# Fitting an antibody to the helices and loops of a carrier domain

This site poses a mixed chemical problem. Its helices expose leucine, isoleucine and valine side chains, and around them lie acidic residues, two arginines and a lysine. A binder has to cover the greasy part without stranding the charges beside it. The target is a carrier domain-containing protein from Eubacterium sp. AF36-5BH, and the binder is an antibody Fv.

Target sequence: MRRENAVDIKEGVIECIETIISEIVSGIVVDENTLISREIGIDSLGIVSLVLELEDKFEIDLDDYLADIRSCKDVKTLIEVVTKAKNS

Starting design: VH: EVQLVESGGGLIQPGGSLRLSCSASEFRSGIDVMTWVRQAPGKGLEWVSIIMVLGRIHYADSVKGRFSISRDDSRNTLYLQMNSLRAEDTAVYYCAREAPDDDDNIYFLGLDIWGQGTMVTVSS VL: QSALTQPPSASGSPGQSVTISCTGTRSDDSKLPFYSWYQQHPGKAPKLIISEVSNRPSGVPARFSGSKSGNRASLTVSGLQTEDEADYYCSSIDVSRRSAVFGTGTKVTVL

Folding the sequences together gives this model.
């Protein structure tokens, strides 16, 4: 698992989401404006998987940010939470 | 409020087949995640099978290849087809829903509605 | 095999507090970020009482609270009442098994 710098946080978060949804949907282009929704396959299993992928990708502990992550509606907001966790 | 009612349980011999039904007052297509959980007499809860919001299906290893989960949204009904039944399949079978408190919450996070269960006894 | 171990029993007198632990037991357990708790009275279906570690669904009394530290979750029942006598199960989502997993269960007795 590779650690990302500040510019790479956006790319790393997008990569984690693409990994989670790749078995479920095709033809989805993920960017900052993508909604984190059940329609792209992100349900309870998806959210747990995403948290674990993010922790592994960025070598961080997200326990103090789980409520923030739960409340994210789009990729942009999730990038902000991961950035905050990584800088803490 | 959504209600779930299981039916189809009964006494069956080992190697037999049984189909359980779970009638819901409402299934929200694309939102509700439906699951089967069983509980052997005097034992704990054991997850059996799940249908995810986009129709992906997962099974516990103990039932894989023998059980088949399906749903019919037009009839608000979840099914569990159980084949090649064994004594260890004896349990109360519950259907349950995993859904957020509102439609905008993309999280789960627990089985918030349960049926009252239907008993399956596999005995020779 | 369960990934989540609970004490088989716990007890307290009315008005006291009882805390139930739920701990991963496999050597290959990855972190389990979210926990839920279910209450089950004899002959009844389980009822969700805690979700997302510490969230209390509508209608669950405030005396029920949840927390976690790492892979150890805790349910606390404060101000214990006779109707709290029941079996309690923790649960989490195990990505490697693509499933919910349930704890071994704890019987709470009100003395």
């Amino acid at each position: 698992m590779r650690r990302e710098n500040a510019v790479d946080i956006k790319e790393g978060v997008i990569e984690c989401i693409e990994t989670i949804i790749s078995e479920i949907v095709s033809g989805i282009v993920v960017d900052e404006n993508t909604l984190i929704s059940r329609e792209i396959g992100i349900d309870s299993l998806g959210i747990v998987s995403l948290v674990l992928e993010l922790e592994d990708k960025f070598e961080i502990d997200l326990d103090d940010y789980l409520a923030d992550i739960r409340s994210c509606k789009d990729v942009k907001t999730l990038i902000e939470v991961v950035t905050k966790a990584k800088n803490s | 409020e959504v209600q779930l009612v299981e039916s189809g349980g009964g006494l069956i011999q080992p190697g037999g087949s049984l189909r359980l039904s779970c009638s819901a007052s409402e299934f929200r297509s694309g939102i509700d995640v439906m699951t089967w959980v069983r509980q052997a007499p005097g034992k704990g809860l054991e997850w059996v099978s799940i249908i995810m919001v986009l129709g992906r299906i997962h099974y516990a290893d103990s039932v894989k290849g023998r059980f088949s989960i399906s749903r019919d949204d037009s009839r608000n009904t979840l099914y569990l087809q159980m084949n090649s039944l064994r004594a260890e399949d004896t349990a109360v079978y519950y259907c349950a829903r995993e859904a957020p408190d509102d439609d905008d919450n993309i999280y789960f996070l627990g089985l918030d509605i349960w049926g009252q269960g239907t008993m399956v006894t596999v005995s020779s | 095999q369960s990934a989540l171990t609970q004490p088989p029993s716990a007890s307290g007198s009315p008005g006291q507090s009882v805390t139930i632990s739920c701990t991963g037991t496999r050597s290959d357990d990855s972190k389990l970020p979210f926990y839920s708790w279910y209450q089950q009275h004899p002959g009844k279906a389980p009822k969700l009482i805690i979700s997302e570690v510490s969230n209390r669904p509508s209608g669950v009394p405030a005396r029920f609270s949840g927390s976690k530290s790492g892979n150890r979750a805790s349910l606390t029942v404060s101000g214990l009442q006779t109707e709290d006598e029941a079996d309690y199960y923790c649960s989490s989502i195990d990505v490697s098994r693509r499933s919910a997993v349930f704890g071994t269960g704890t019987k709470v007795t009100v003395l």

All structures and binding outcomes here come from computational prediction, and none has been measured in an assay. Residues are numbered sequentially along each chain, not by an antibody scheme. Binder residues carry VH or VL, and all others belong to the target. Each mutant is made from, and compared with, the best design so far, which I call the working design.

## The helix around Leu45 and its neighbouring loops

VL I93G removes an isoleucine in CDR-L3 that lies against the target's Leu45 and Val48. Introducing it lowers the predicted affinity. The glycine only grazes Leu45, and although VH Leu109 picks up a contact with that residue, VH Pro100 loses Arg38. The likely cost is a gap over the hydrophobic helix where a side chain used to be.

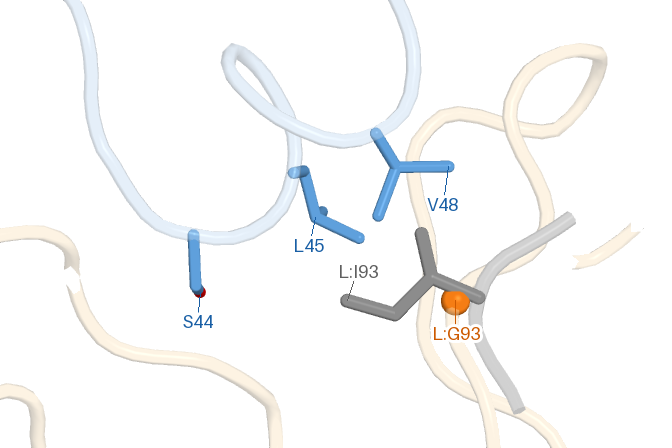
VL I93G near the target's Ser44, Leu45 and Val48, with the old side chain gray, the new one orange and target residues blue. These views use one predicted model apiece and draw its polar contacts as dashes; some don't hold up in repeat predictions, and the text doesn't count them.

VH L54I alters a CDR-H2 leucine that rests on Ile24, in a target loop. It yields a binder predicted to grip about as firmly as the working design. The isoleucine keeps the same contact, so this spot seems indifferent to where the side chain branches. The leucine stays.

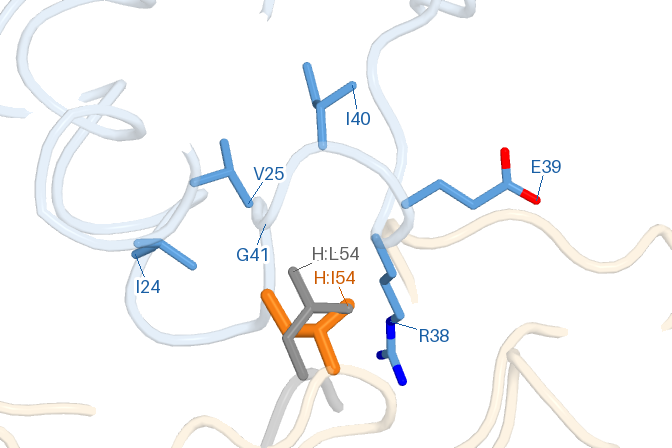
VH L54I with the target's Ile24, Val25, Arg38 and Gly41.

VH F108T replaces a CDR-H3 phenylalanine that sits against Ser44. Once it is introduced, the Fv becomes a tighter binder in the model, and this mutant becomes the working design. The threonine itself only brushes Arg70. Elsewhere, VH Val53 gains a contact with Gly41 and a backbone hydrogen bond to Asp43, while VH Pro100 leaves Arg38 and VH Arg28 comes close to that like charge. Removing the rigid ring may let the heavy chain settle better, but the explanation is indirect.

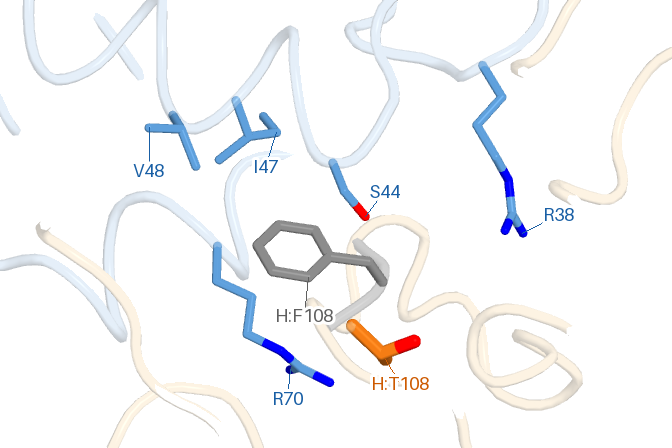
VH F108T with the target's Arg38, Ser44, Ile47, Val48 and Arg70.

VL P33E changes a CDR-L1 proline nestled among Val48, Val51, Leu52 and Leu66. In this variant, predicted recognition of the target is far poorer. The glutamate gives up that packing and lies near the acidic Glu55 and Asp63, and VL Lys31 loses its salt bridges to Asp61 and Asp63. It probably pays twice, by uncovering a nonpolar patch and by bringing negative charge to an already negative rim.

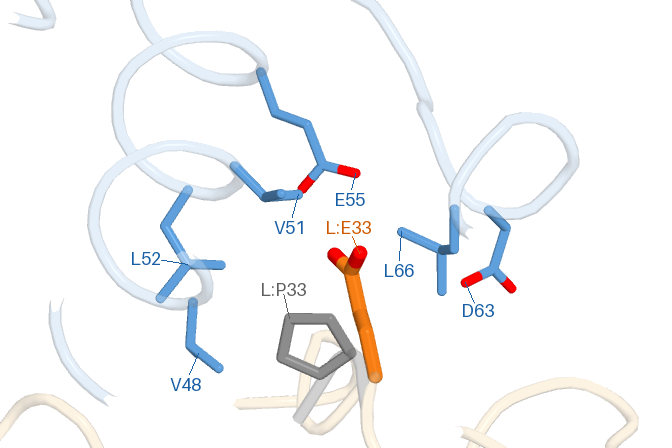
VL P33E with the target's Val48, Val51, Leu52, Glu55, Asp63 and Leu66.

## Heavy-chain loops between Ser37 and Ile47

VH I106T acts on a CDR-H3 isoleucine that leans on Ser37 and Arg38 and makes a backbone hydrogen bond to Arg38. With it present, the binder's hold is expected to tighten, and it is carried forward. The threonine makes only light contacts, with Ile36, Ser37, Arg38, Ile47 and Arg70. Next door, VH Asn105 now forms a backbone-to-backbone hydrogen bond with Arg38, and VL Phe34 trades Ile47 for Arg70. I suspect that a smaller, more polar residue lets CDR-H3 align better with the target's loop.

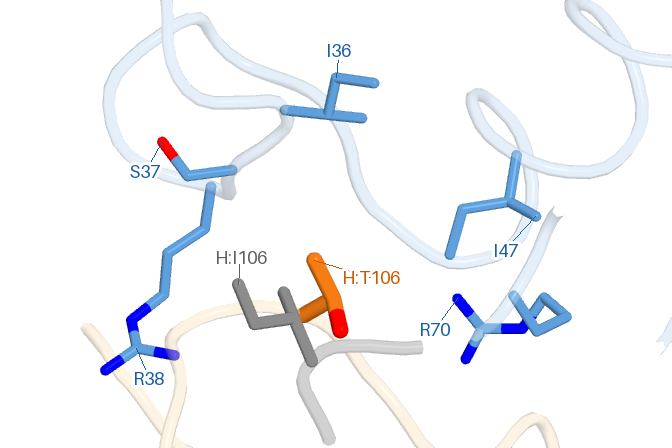
VH I106T with the target's Ile36, Ser37, Arg38, Ile47 and Arg70.

VH L109N puts an amide in place of a CDR-H3 leucine that covers Ser44 and Ile47. The variant is predicted to lose much of its affinity. The asparagine scarcely reaches Ser44, and the VH Asn105 backbone bond to Arg38 goes. On the light chain, VL Pro33 loses Leu52, and VL Phe34 shifts from Val51 to Ile47 and Val48. The leucine appears to be a nonpolar wedge that helps position both chains, a job for which a shorter polar residue is poorly suited.

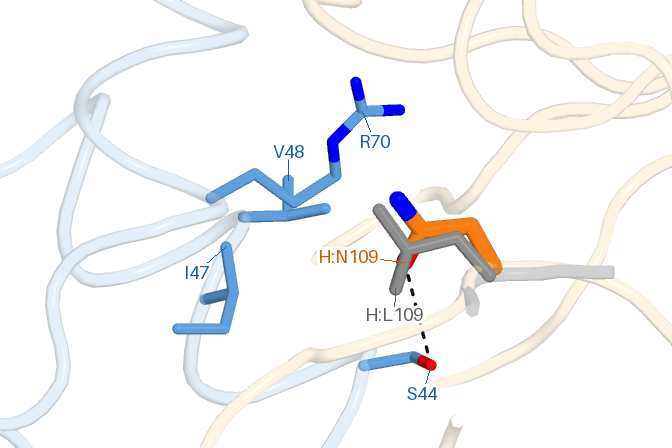
VH L109N with the target's Ser44, Ile47, Val48 and Arg70.

VH M52I exchanges a CDR-H2 methionine that lies across Asp43 and Leu45. Introducing it decreases the computed affinity. The isoleucine makes only glancing contact with either residue, and new contacts from VH Pro100 to Arg38 and from VL Phe34 to Ile47 do not compensate. Methionine's long, flexible chain probably reaches a surface that a shorter, β-branched one cannot.

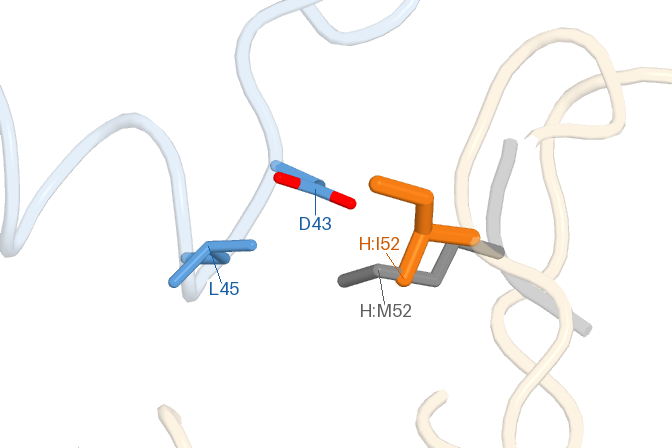
VH M52I with the target's Asp43 and Leu45.

VH N105P replaces the asparagine that rests against Arg38 and pairs with its backbone. It yields a binder that grips less firmly in the prediction. The proline just skims Arg38 and Lys73, and the backbone pairing is gone, although VH Ile31 gains a backbone hydrogen bond to Arg38. Proline has no amide hydrogen and restricts the main chain, and either property could spoil that pairing.

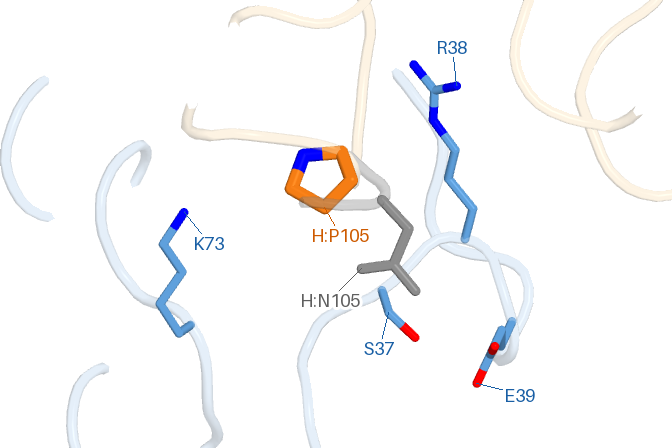
VH N105P with the target's Ser37, Arg38, Glu39 and Lys73.

## CDR-L3 on the helix face

VL V95L enlarges a valine that contacts Leu45, Val48, Ser49 and Leu52. Once it is introduced, the Fv becomes a much weaker binder by prediction. The leucine keeps the other partners but loses Leu52, and VL Pro33 comes away from Leu66. That is a large penalty for one extra carbon. My reading is that valine fits the helix closely, and a longer side chain nudges the light chain out of place.

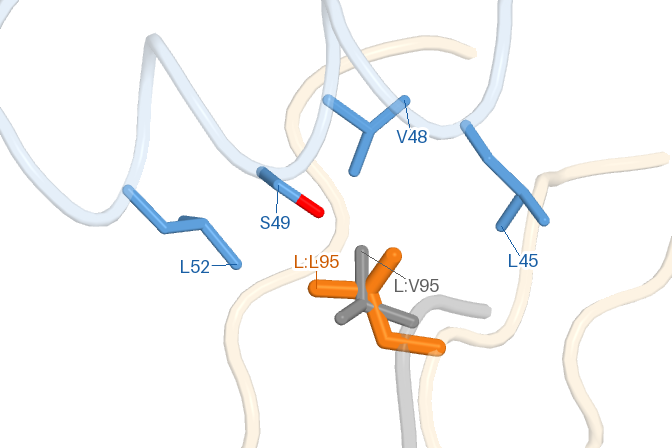
VL V95L with the target's Leu45, Val48, Ser49 and Leu52.

## CDR-H1 and CDR-H3 around Arg38, Ser44 and Arg70

VH G30A adds a methyl group to a CDR-H1 glycine that has only a faint contact with Arg38. Predicted recognition is essentially intact in this variant. The alanine finds no lasting partner, and VL Lys31 loses its contact with Leu52 at no evident cost. The position seems peripheral, and the glycine is kept.

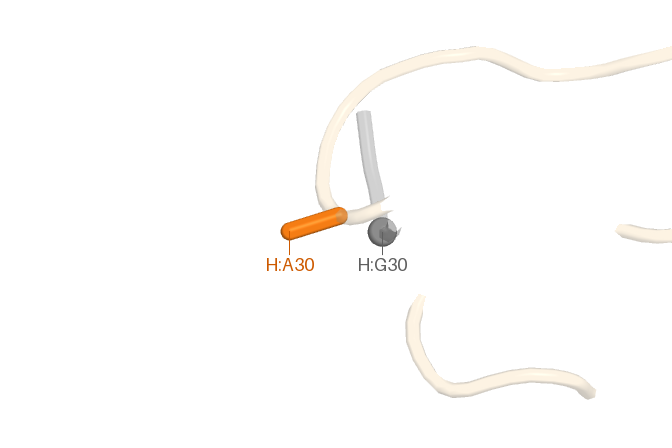
VH G30A, with no target residue near enough to be drawn.

VH T108L revisits the threonine that brushes Arg70. With leucine there, the hold on the target is expected to stay about the same, so the working design keeps threonine. The leucine has no consistent target contact, and the VH Asn105 backbone bond to Arg38 drops out, so that bond alone cannot decide the outcome. Since threonine and leucine serve equally, the earlier gain here probably owes more to losing phenylalanine than to adding a hydroxyl.

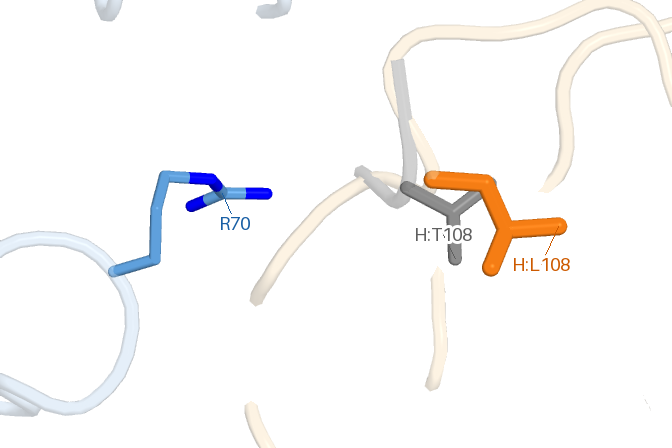
VH T108L with the target's Arg70.

VH L109F places an aromatic ring where the leucine meets Ser44 and Ile47. The variant is predicted to suffer a large loss of affinity. Yet the phenylalanine keeps both contacts and adds Val48, while VH Glu98 gains a salt bridge to Arg38 and VH Tyr107 a hydrogen bond to the Ile42 backbone. The losses match those seen with asparagine: VH Asn105 from the Arg38 backbone, VL Pro33 from Leu52 and VL Phe34 from Val51. This position seems to need leucine's size and shape as well as its hydrophobicity, and extra contacts do not make up for a disturbed fit.

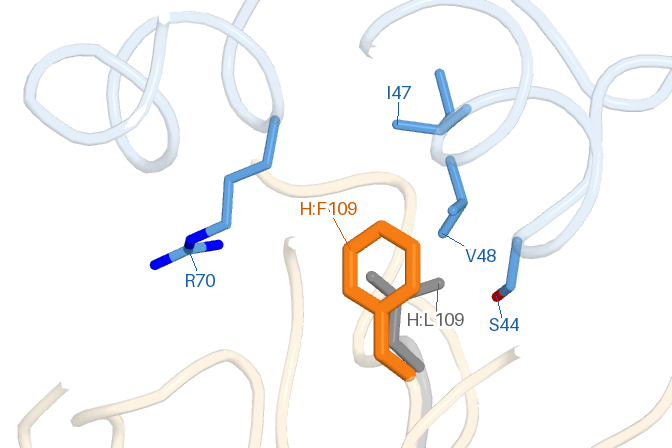
VH L109F with the target's Ser44, Ile47, Val48 and Arg70.

VH N105L gives a nonpolar side chain to the asparagine position that contacts Arg38 and bonds to its backbone. Introducing it increases the predicted affinity, and the mutant becomes the working design. The leucine preserves the backbone bond and lies against Ser37 and Lys73. VH Asp103 also reaches Lys73 and VH Asp104 forms a salt bridge with Arg38, although VH Arg28 again approaches that arginine. Unlike proline, leucine leaves the main chain free to pair, and its packing plausibly steadies the acidic tip of the loop against these basic residues.

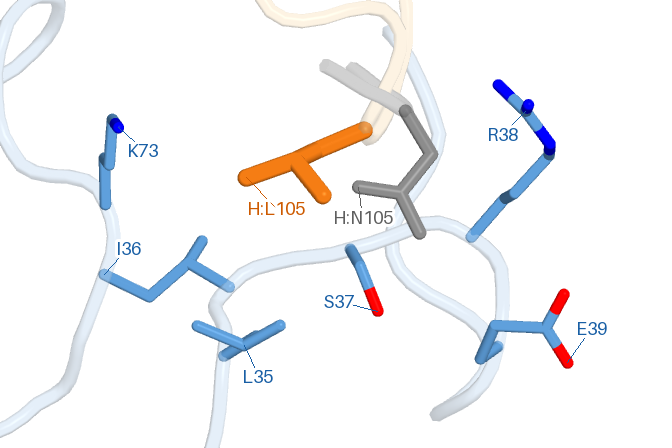
VH N105L with the target's Leu35, Ile36, Ser37, Arg38, Glu39 and Lys73.

## The flanks, from Leu66 to Asp43

VL V53K introduces a positive charge at a CDR-L2 valine that lightly touches Leu66. It yields a binder modelled to grip far less firmly. The lysine lies against Arg70, and CDR-H3 loses the VH Asp103 contact with Lys73, the VH Asp104 salt bridge and the VH Leu105 backbone bond. CDR-H2 gains contacts with Gly41, Asp43 and Leu45, which suggests that the pose has shifted. Crowding a long cationic side chain against an arginine is a likely cause.

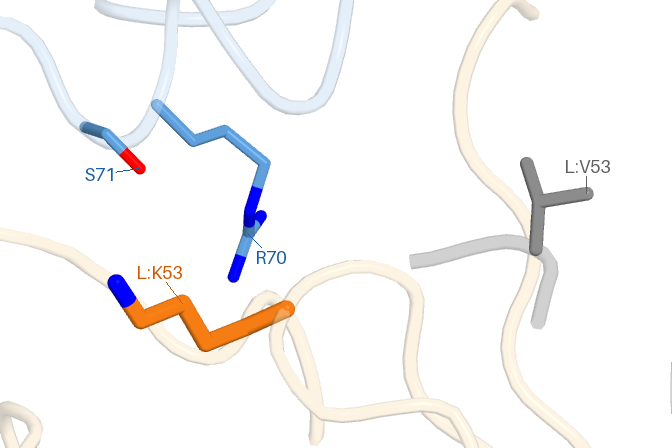
VL V53K with the target's Arg70 and Ser71, the old binder laid onto the new pose.

VH I31L swaps isomers at a CDR-H1 residue that rests on Arg38. Once it is introduced, the Fv is predicted to be neither appreciably tighter nor weaker. The leucine makes the same contact, presumably because either side chain can lie along the arginine's aliphatic stem. The isoleucine is retained.

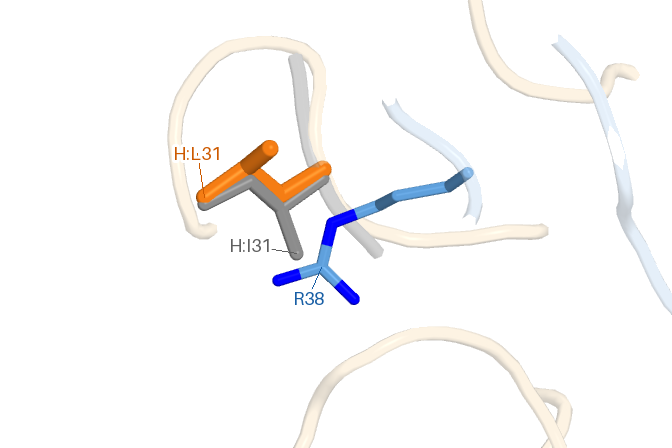
VH I31L with the target's Arg38.

VH M52G strips the side chain from the methionine, which in the working design contacts Asp43. In this variant, computed recognition is poorer. The glycine has no stable contact with the target, and VH Val53 moves onto Asp43 without making good the loss. As with isoleucine, the likely problem is lack of reach.

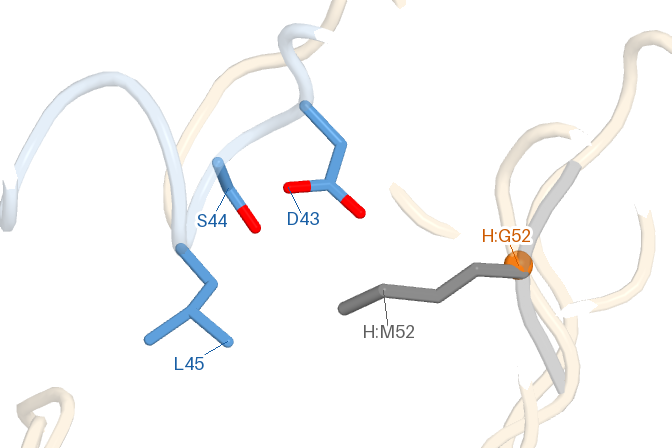
VH M52G with the target's Asp43, Ser44 and Leu45.

## What the site asks of a binder

The best design overall is VH N105L + I106T + F108T, with VL unchanged. It is predicted to bind far better than the starting design, and its interface is modelled with confidence.

Final design: VH: EVQLVESGGGLIQPGGSLRLSCSASEFRSGIDVMTWVRQAPGKGLEWVSIIMVLGRIHYADSVKGRFSISRDDSRNTLYLQMNSLRAEDTAVYYCAREAPDDDDLTYTLGLDIWGQGTMVTVSS VL: QSALTQPPSASGSPGQSVTISCTGTRSDDSKLPFYSWYQQHPGKAPKLIISEVSNRPSGVPARFSGSKSGNRASLTVSGLQTEDEADYYCSSIDVSRRSAVFGTGTKVTVL

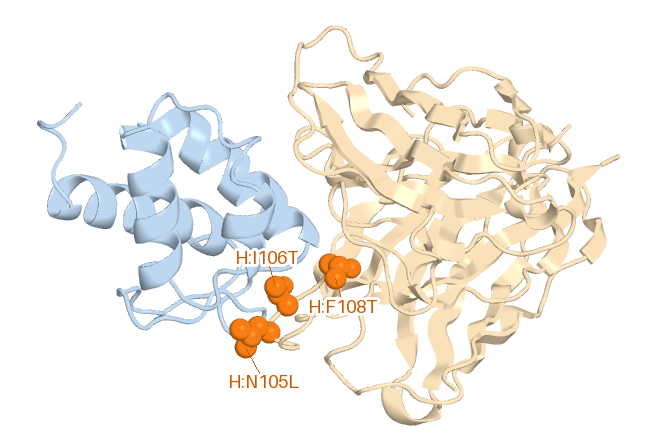
The final complex, with the target pale blue, the binder pale orange and the side chains that differ from the start as orange spheres.

On the hydrophobic helix face, the predictions favor closely fitted nonpolar side chains: VL Pro33 among Val48, Val51, Leu52 and Leu66, VL Ile93 on Val48, VL Val95 along Leu45 to Leu52, and VH Leu109 at Ser44. VH Met52 appears to need its length to reach Asp43. Around this core the charges are complementary, with VL Lys31 facing Glu55, Asp61 and Asp63, VL Glu52 facing Arg70 and VH Asp104 facing Arg38, though none of these three is tested by substitution.

Along the Ser37 and Arg38 loop, the predictions favor leucine at VH 105, with its backbone free to pair, and threonine at VH 106, which in the final design hydrogen-bonds to the Ile42 backbone. At VH 108, threonine or leucine is preferred to phenylalanine. VH 30, 31 and 54 tolerate the conservative changes tried.

The predictions argue against cutting back VL Ile93 or VH Met52, enlarging VL Val95, making VH Leu109 polar or aromatic, and putting proline at VH 105. They also disfavor an acid beside Glu55 and Asp63, and a lysine against Arg70.